# Nanobody variants against sulfopyruvate decarboxylase

The target is sulfopyruvate decarboxylase from Methanobacteriales.

Target sequence: MDSSEAVYQGLKSAGINFIVSVPCVNLGKILEIIDEDEDIIHVPVTREEEGLGICAGAYFGGKKTAILMQNSGLGNCVNALGSLYQLYSLPIVMIMSHRGTEGEPIVGQVPMGKATPKVLDAMELEYFNPKNPTDAKGIISKSWDLSVDKGSPISILLDINYW

Starting nanobody, numbered sequentially along the chain: EVQLVESGGGVVQPGGSLRLSCAASGFTLGNHRMYWYRQAAGIERELIASINPVGITRYADSVKGRFTISRDNSENTMYLQMNSLRAEDTGLYYCVKYRGSLESTVDTRGQYHWGQGTLVTVSS

The two are predicted to dock like this:
């Protein structure tokens, strides 16, 4: 199963119908697939924190929401994740391309690559790190309901070796 | 060291009530989102209730309206008041707190501290 197709199928199975994205290299294929799906509203944005605000509004409007982003954007999300999502127990599925892990060719990605799990831990945000397409599809398919039940964002980290 | 100790389980008839307690040590309970889970024999653990630091609560549909999560920050203790108990509420009840940083590909149970559990049996 293709790594990008698995993520898309997981999101569809979860019932996600509103997706915000900040494009990056590893998300290119997923975003092309999403743009052809007439049942999903896709809103590209320039900053991840903006996307979190848009998804909160969409959730209040009855949508099931995901944000697709690179892990480096987590730094601009921290306030919104704390002061909006955790404070009001709002759900969201966060799909993060996790750069700066083992095998990363671009050294500039390493500081946030190392920091990403630690920031999620400090925010008490649950995350999964599936290593293959079958596992990614499976956990993503359950992630919206899990996020709703826990009253907190759920993150899926997809590292260099996943793609 | 984080410790979570549940108590208050027992045997009760259908329609009865129980109050579970979770005594916490090694952290300030009121500063964290806290959870109650339960597990019936042969079934996966079920999240049934949570409370966040500002007091927002959430409940599984299976317990909504019958169970109430609460806490007493001066005693560092969380509670689960269980009313109108049914046979399907039988199981081991766990107090749970996020722990962090064990790598978990698809199973995040290692990202949580779990108590030992207290047994609730609902039978006539």
């Amino acid at each position: 199963m293709d790594s990008s197709e698995a993520v898309y199928q997981g999101l569809k199975s979860a019932g996600i119908n509103f997706i915000v994205s900040v494009p990056c290299v590893n998300l290119g294929k997923i975003l092309e697939i999403i743009d052809e799906d007439e049942d999903i509203i896709h809103v590209p944005v320039t900053r991840e924190e903006e996307g979190l605000g848009i998804c909160a509004g969409a959730y209040f409007g009855g949508k099931k929401t995901a944000i697709l982003m690179q892990n480096s954007g987590l730094g601009n999300c921290v306030n919104a994740l704390g002061s909006l999502y955790q404070l009001y127990s709002l759900p969201i599925v966060m799909i993060m391309s996790h750069r700066g892990t083992e095998g990363e060719p671009i050294v500039g990605q390493v500081p946030m690559g190392k920091a990403t799990p630690k920031v999620l831990d400090a925010m008490e945000l649950e995350y999964f790190n599936p290593k293959n397409p079958t596992d990614a599809k499976g956990i993503i398919s359950k992630s919206w309901d899990l996020s709703v039940d826990k009253g907190s964002p759920i993150s899926i980290l997809l590292d260099i070796n996943y793609w | 060291e984080v410790q979570l100790v549940e108590s208050g389980g027992g045997v009760v008839q259908p329609g009865g009530s129980l109050r579970l307690s979770c005594a916490a040590s090694g952290f300030t309970l009121g500063n964290h989102r806290m959870y109650w889970y339960r597990q019936a024999a042969g079934i996966e653990r079920e999240l049934i209730a949570s409370i966040n630091p500002v007091g927002i609560t959430r409940y599984a549909d299976s317990v909504k309206g019958r169970f109430t999560i609460s806490r007493d920050n001066s005693e560092n203790t969380m509670y689960l008041q269980m009313n109108s108990l049914r046979a399907e509420d039988t199981g081991l009840y766990y107090c749970v707190k996020y722990r962090g940083s064990l790598e978990s590909t698809v199973d995040t149970r290692g990202q949580y501290h779990w108590g030992q559990g207290t047994l609730v049996t609902v039978s006539s």

All structures and binding effects described here are computed predictions rather than measurements.

## Mutant 1

Changing V to L at position 106, in CDR3, is computed to be neutral, so the starting nanobody remains the template, the best design so far. Valine rests against target D135. The longer leucine keeps that contact and also reaches target P130, without evident benefit.

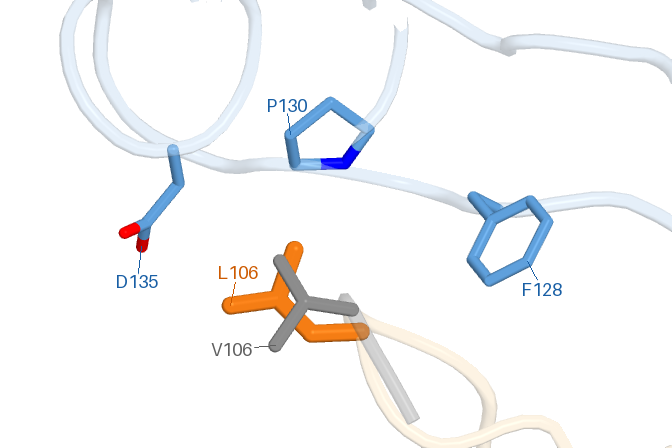
V to L at position 106 near target F128, P130 and D135, with the old side chain gray, the new one orange and target residues blue. Here and below, any dashes link polar atoms that lie close in one sampled model; the description keeps to bonds found in a majority of the models.

## Mutant 2

The change of Y to E at position 98, in CDR3, is strongly disfavored by the calculation. Tyrosine lies across target E124, L125 and E126 and hydrogen-bonds to target D121 and the L125 backbone. The mutant cannot be placed reliably on the target. Glutamate probably sacrifices the ring's packing while bringing a negative charge into an acidic patch.

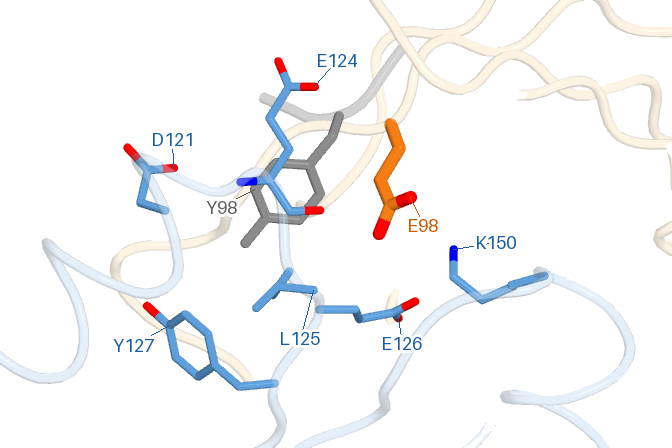
Y to E at position 98 near target D121, E124, L125 and E126.

## Mutant 3

In CDR2, R to S at position 58 is neither favored nor disfavored. Arginine hydrogen-bonds to the backbone of target S89 and lies against S89 and G151, whereas serine only grazes target D149. The arginine's contacts thus appear dispensable.

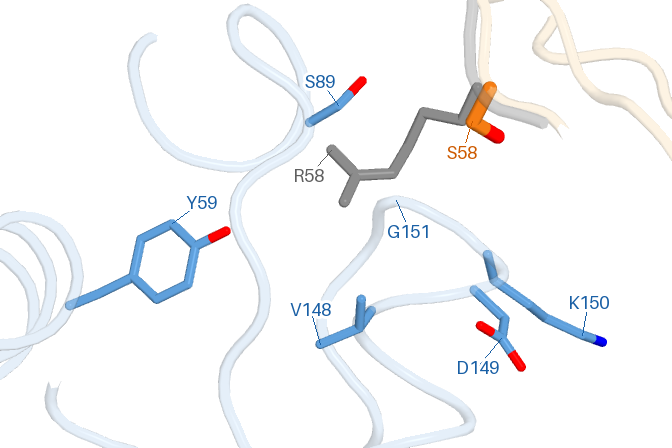
R to S at position 58 near target S89, D149 and G151.

## Mutant 4

The calculation is indifferent to the CDR3 change of S to D at position 104. Serine shares a backbone hydrogen bond with target N129, while aspartate makes no lasting contact. The contacts do not explain why this loss is tolerated.

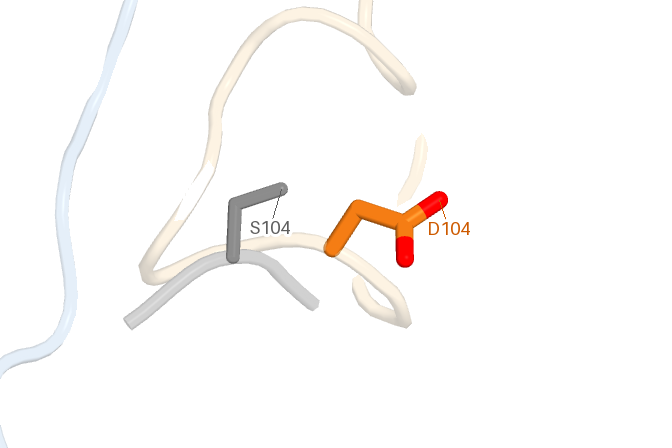
S to D at position 104, with no target residue close enough to draw.

## Mutant 5

Changing G to N at position 100, in CDR3, leaves predicted binding about the same. Asparagine packs against target D121, which glycine only brushes. Binder S101 gains a hydrogen bond to the target Y127 backbone, but binder Y37 and T108 lose theirs to target K150 and E126, so gains and losses may cancel.

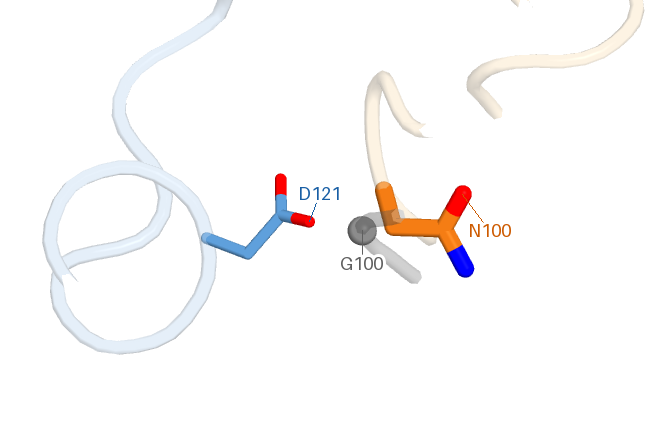
G to N at position 100 beside target D121.

## Mutant 6

The CDR3 change of L to S at position 102 is favored by the calculation, and this mutant becomes the template. Leucine has no persistent partner, and serine only skims target Y127, so direct contacts do not explain the gain. A small polar residue may suit this loop better than a hydrophobic one with no target surface to cover.

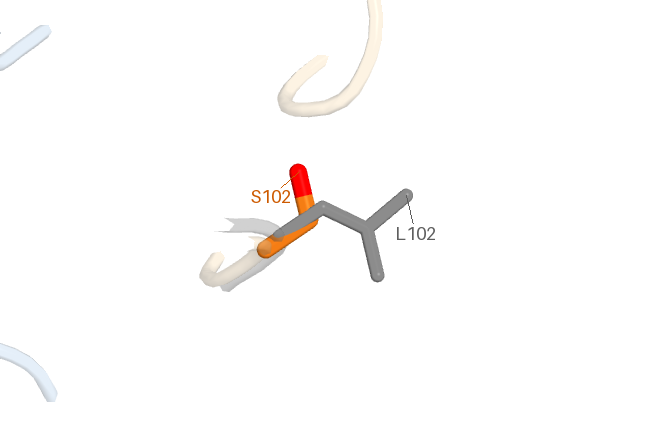
L to S at position 102, with no target residue close enough to draw.

## Mutant 7

Next door, S to G at position 101 is computed to be favorable and joins the template. Serine hydrogen-bonds to target D121 through both backbone and side chain, and glycine keeps only the backbone bond. Its greater conformational freedom may let CDR3 settle with less strain, outweighing the lost bond.

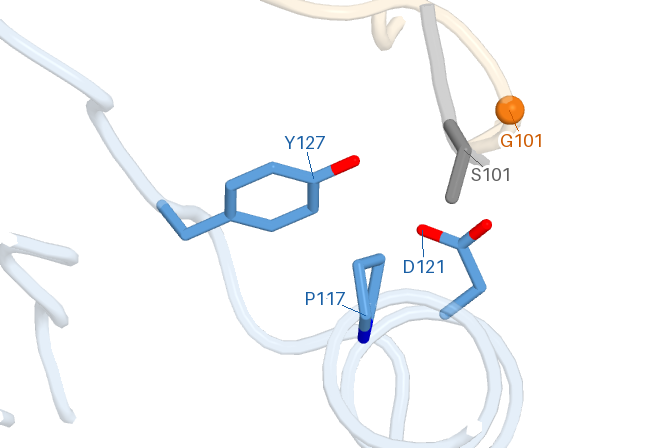
S to G at position 101 near target P117, D121 and Y127.

## Mutant 8

Together, V to D at position 54 and R to T at position 58, both in CDR2, are computed to be highly unfavorable. In the template, valine contacts target L87 and arginine hydrogen-bonds to the target S89 backbone. The mutant has no reliable bound arrangement. A charge beside hydrophobic L87 is a plausible cause, though this pair does not separate the changes.

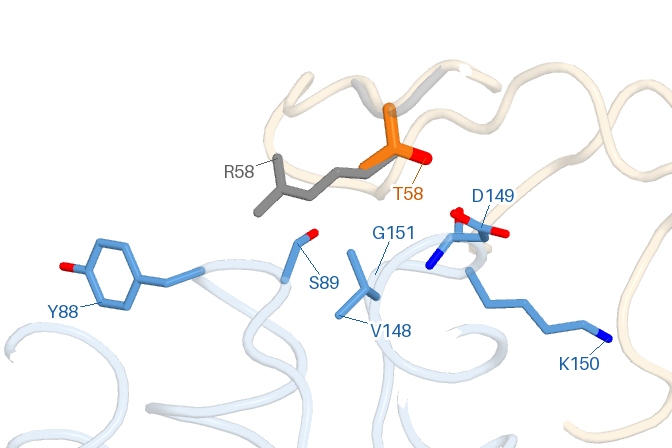
R to T at position 58, overlaid on the template's pose, near target Y88, S89 and D149.

## Mutant 9

Combining N to G at position 52 (CDR2) with Y to P at position 112 (CDR3) is strongly disfavored by the calculation. Asparagine hydrogen-bonds to target S89 and the Q86 and L87 backbones, and tyrosine to target E126 and K150. Neither replacement holds a contact, and binder R33, G101 and S104 also lose hydrogen bonds. Either change, or both, could be responsible.

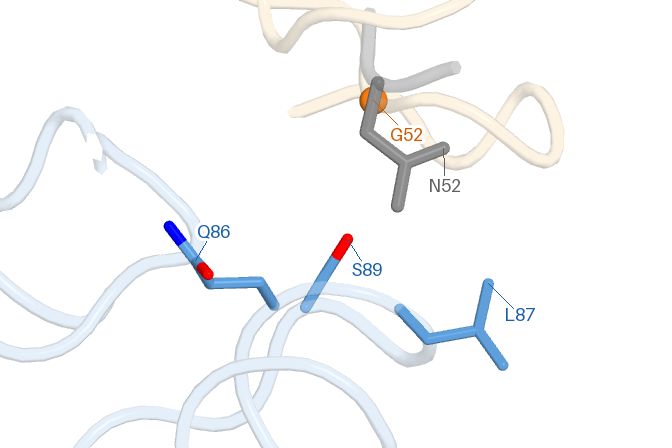
N to G at position 52 near target Q86, L87 and S89.

## Mutant 10

In CDR3, E to S at position 103 is computed to be neutral and is not adopted. Glutamate has no steady partner in the template, whereas serine meets target F128 and pairs backbones with N129. Binder K97 gains a salt bridge to target E124, perhaps offset by the loss of hydrogen bonds from binder Y37 and Y98 to target K150 and D121.

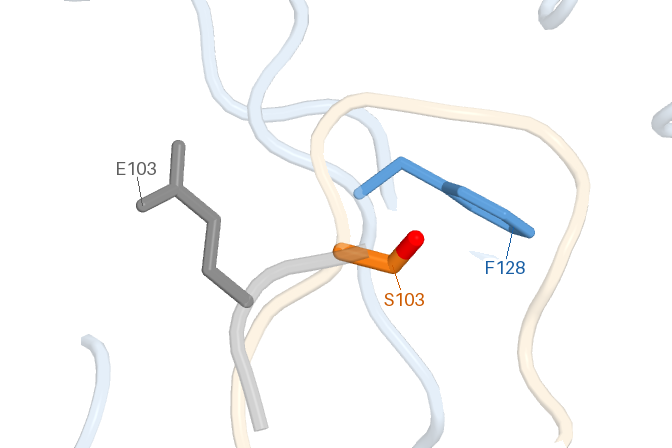
E to S at position 103 near target F128, with the old binder overlaid on the new pose.

## Mutant 11

The CDR3 pair of V to H at position 106 and Q to H at position 111 is computed to be unfavorable. Valine packs against target D135 and I139, while H106 scarcely reaches D135. Position 111 trades target Y127 for E126 and F128. Binder S104 and T105 lose their backbone bonds to target N129, suggesting a displaced loop that cannot be assigned to either histidine alone.

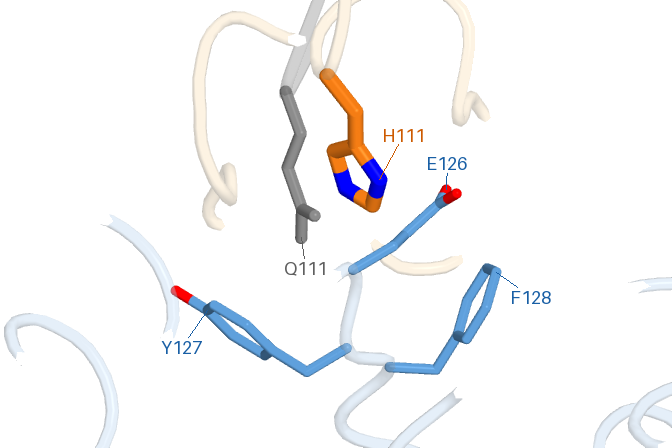
Q to H at position 111 near target E126, Y127 and F128.

## Mutant 12

Pairing I to L at position 56 (CDR2) with Q to R at position 111 (CDR3) makes little computed difference. Leucine retains the contact with target Y88 and adds S89. Arginine, like glutamine, lies against target Y127 and hydrogen-bonds to its backbone, so both replacements seem to preserve the existing roles.

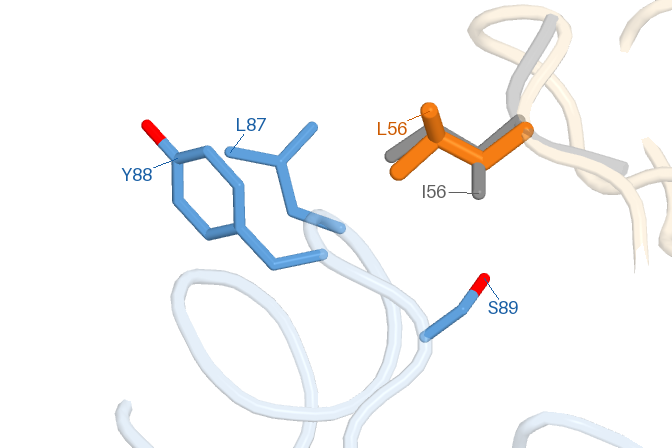
I to L at position 56 near target L87, Y88 and S89.

## Mutant 13

Made together, E to S at position 103 and V to L at position 106 are favored by the calculation, and both enter the template. Unlike the unengaged glutamate, serine contacts target F128 and the N129 backbone. Position 106 shifts from target D135 and I139 to I139 and K142, and binder Y35 gains a hydrogen bond to the target K150 backbone.

Neither change helps singly, in mutant 10 or, on the starting design, in mutant 1. The remodelled loop may position leucine to reach the nonpolar surface of I139 and the K142 side chain on a target helix.

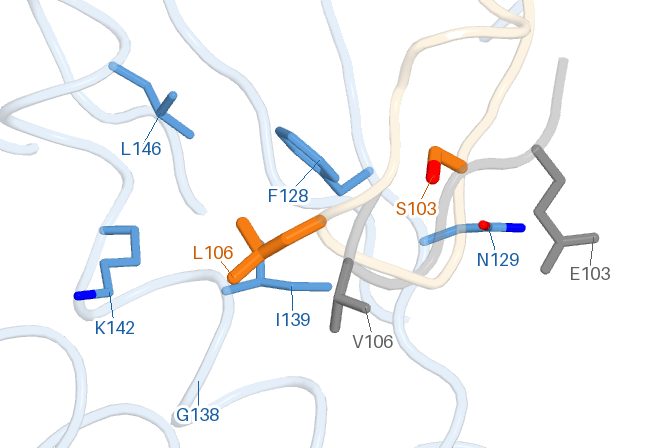
E to S at position 103 and V to L at position 106 near target F128, N129, I139 and K142, with the old binder overlaid on the new pose.

## Mutant 14

Changing Y to R at position 35 (CDR1) and Y to F at position 112 (CDR3) is computed to be very unfavorable. Binder Y35 packs against target K150 and bonds to its backbone, whereas arginine merely grazes target E126 and may be repelled by the lysine. Phenylalanine still contacts E126 but lacks the hydroxyl that bonds to E126 and K150. The separate costs are unresolved.

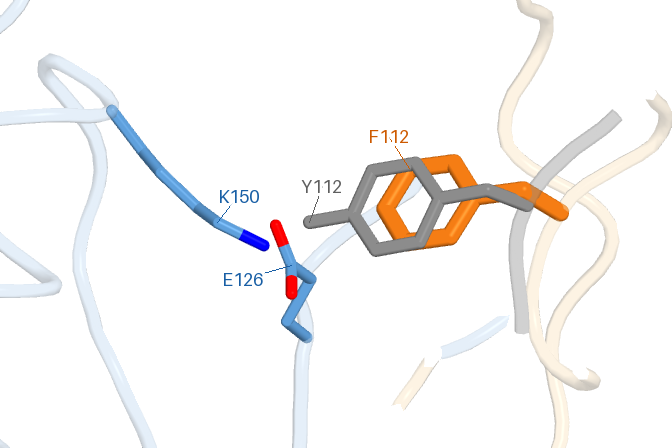
Y to F at position 112 near target E126 and K150.

## Mutant 15

The CDR3 change of S to T at position 102 is neither favored nor disfavored, and serine stays. Both residues rest against target Y127, so the extra methyl group appears to fit without adding anything.

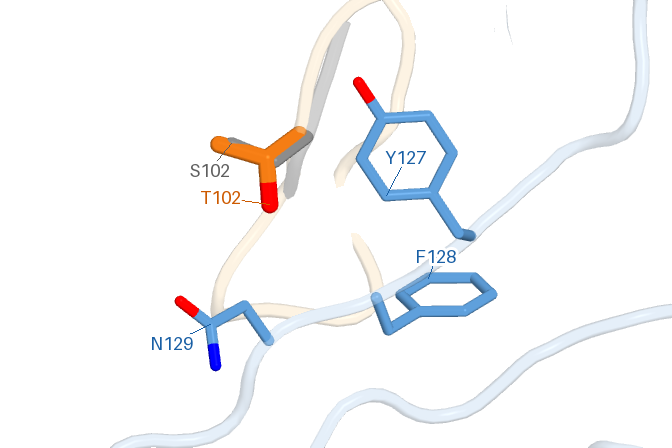
S to T at position 102 near target Y127, F128 and N129.

## Mutant 16

On its own, R to T at position 58 is computed to be neutral. Arginine's contacts with target S89 and G151 give way to a glancing one with D149. This agrees with mutant 3 and points to binder D54 as the likely liability in mutant 8, although the templates differ.

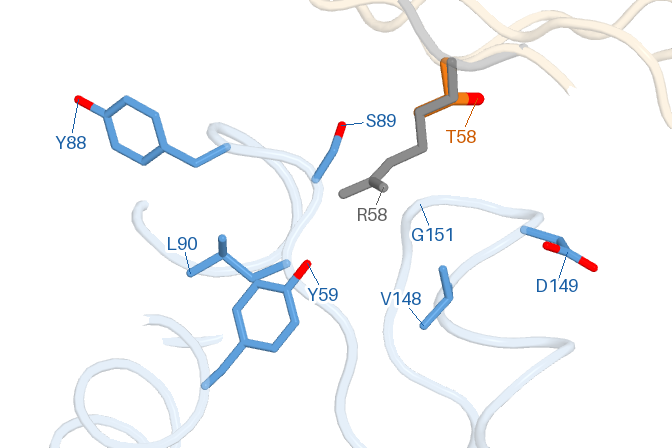
R to T at position 58 near target S89, D149 and G151.

## Mutant 17

In CDR1, L to I at position 29 leaves the prediction essentially unchanged. Neither residue steadily touches the target, and the swap preserves size and hydrophobicity.

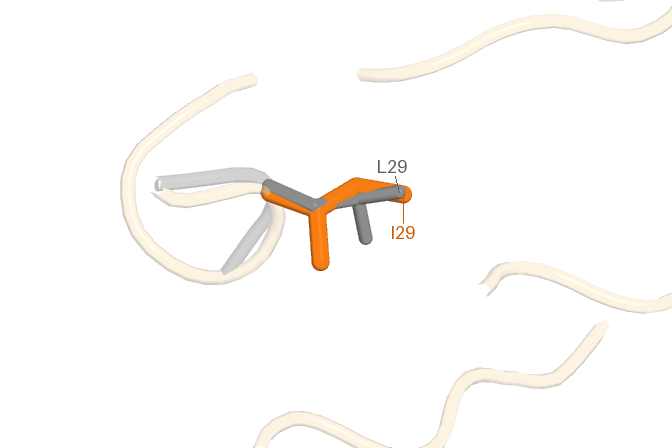
L to I at position 29, with no target residue close enough to draw.

## Mutant 18

With I to L at position 56 and S to P at position 104, the mutant is computed to be level with the template, which is retained. Leucine keeps the contact with target Y88. Proline, lacking a backbone NH, exchanges serine's hydrogen bond to target N129 for packing against K131, apparently an even trade.

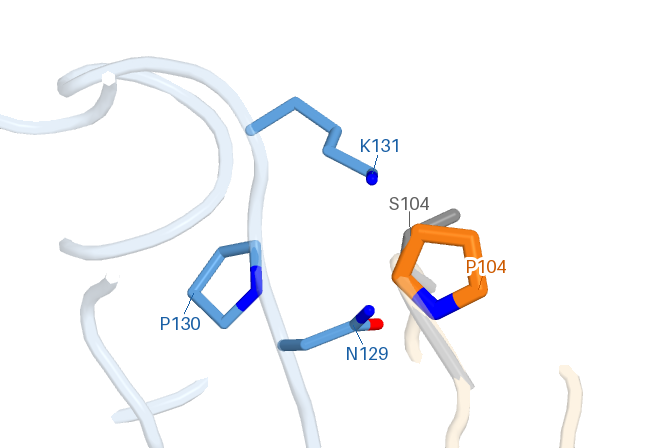
S to P at position 104 near target N129, P130 and K131.

## Final design and target preferences

The best design is mutant 13, which the calculation strongly favors over the start. It carries S to G at position 101, L to S at position 102, E to S at position 103 and V to L at position 106.

Final sequence: EVQLVESGGGVVQPGGSLRLSCAASGFTLGNHRMYWYRQAAGIERELIASINPVGITRYADSVKGRFTISRDNSENTMYLQMNSLRAEDTGLYYCVKYRGGSSSTLDTRGQYHWGQGTLVTVSS

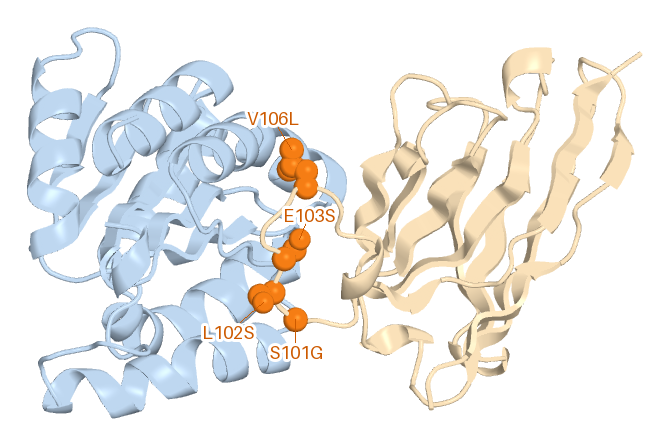
The final complex, with the target pale blue, the binder pale orange and side chains that differ from the start as orange spheres.

The predictions favor a binder with aromatic Y98 across target E124 to E126, and small residues at positions 101 to 103 along target D121 and Y127 to N129. In that setting, they favor leucine at position 106 against target I139 and K142. Paired changes suggest, less directly, keeping binder Y35 and Y112 around target K150, polar N52 by the target Q86 and L87 backbones, and hydrophobic V54 on target L87.

Binder positions 58 and 104 tolerate quite different side chains, and positions 29 and 56 accept conservative swaps. The predictions argue against acidic residues at position 98 and probably 54, against histidines together at 106 and 111, and against combined changes that strip the hydrogen bonds of positions 35, 52 and 112.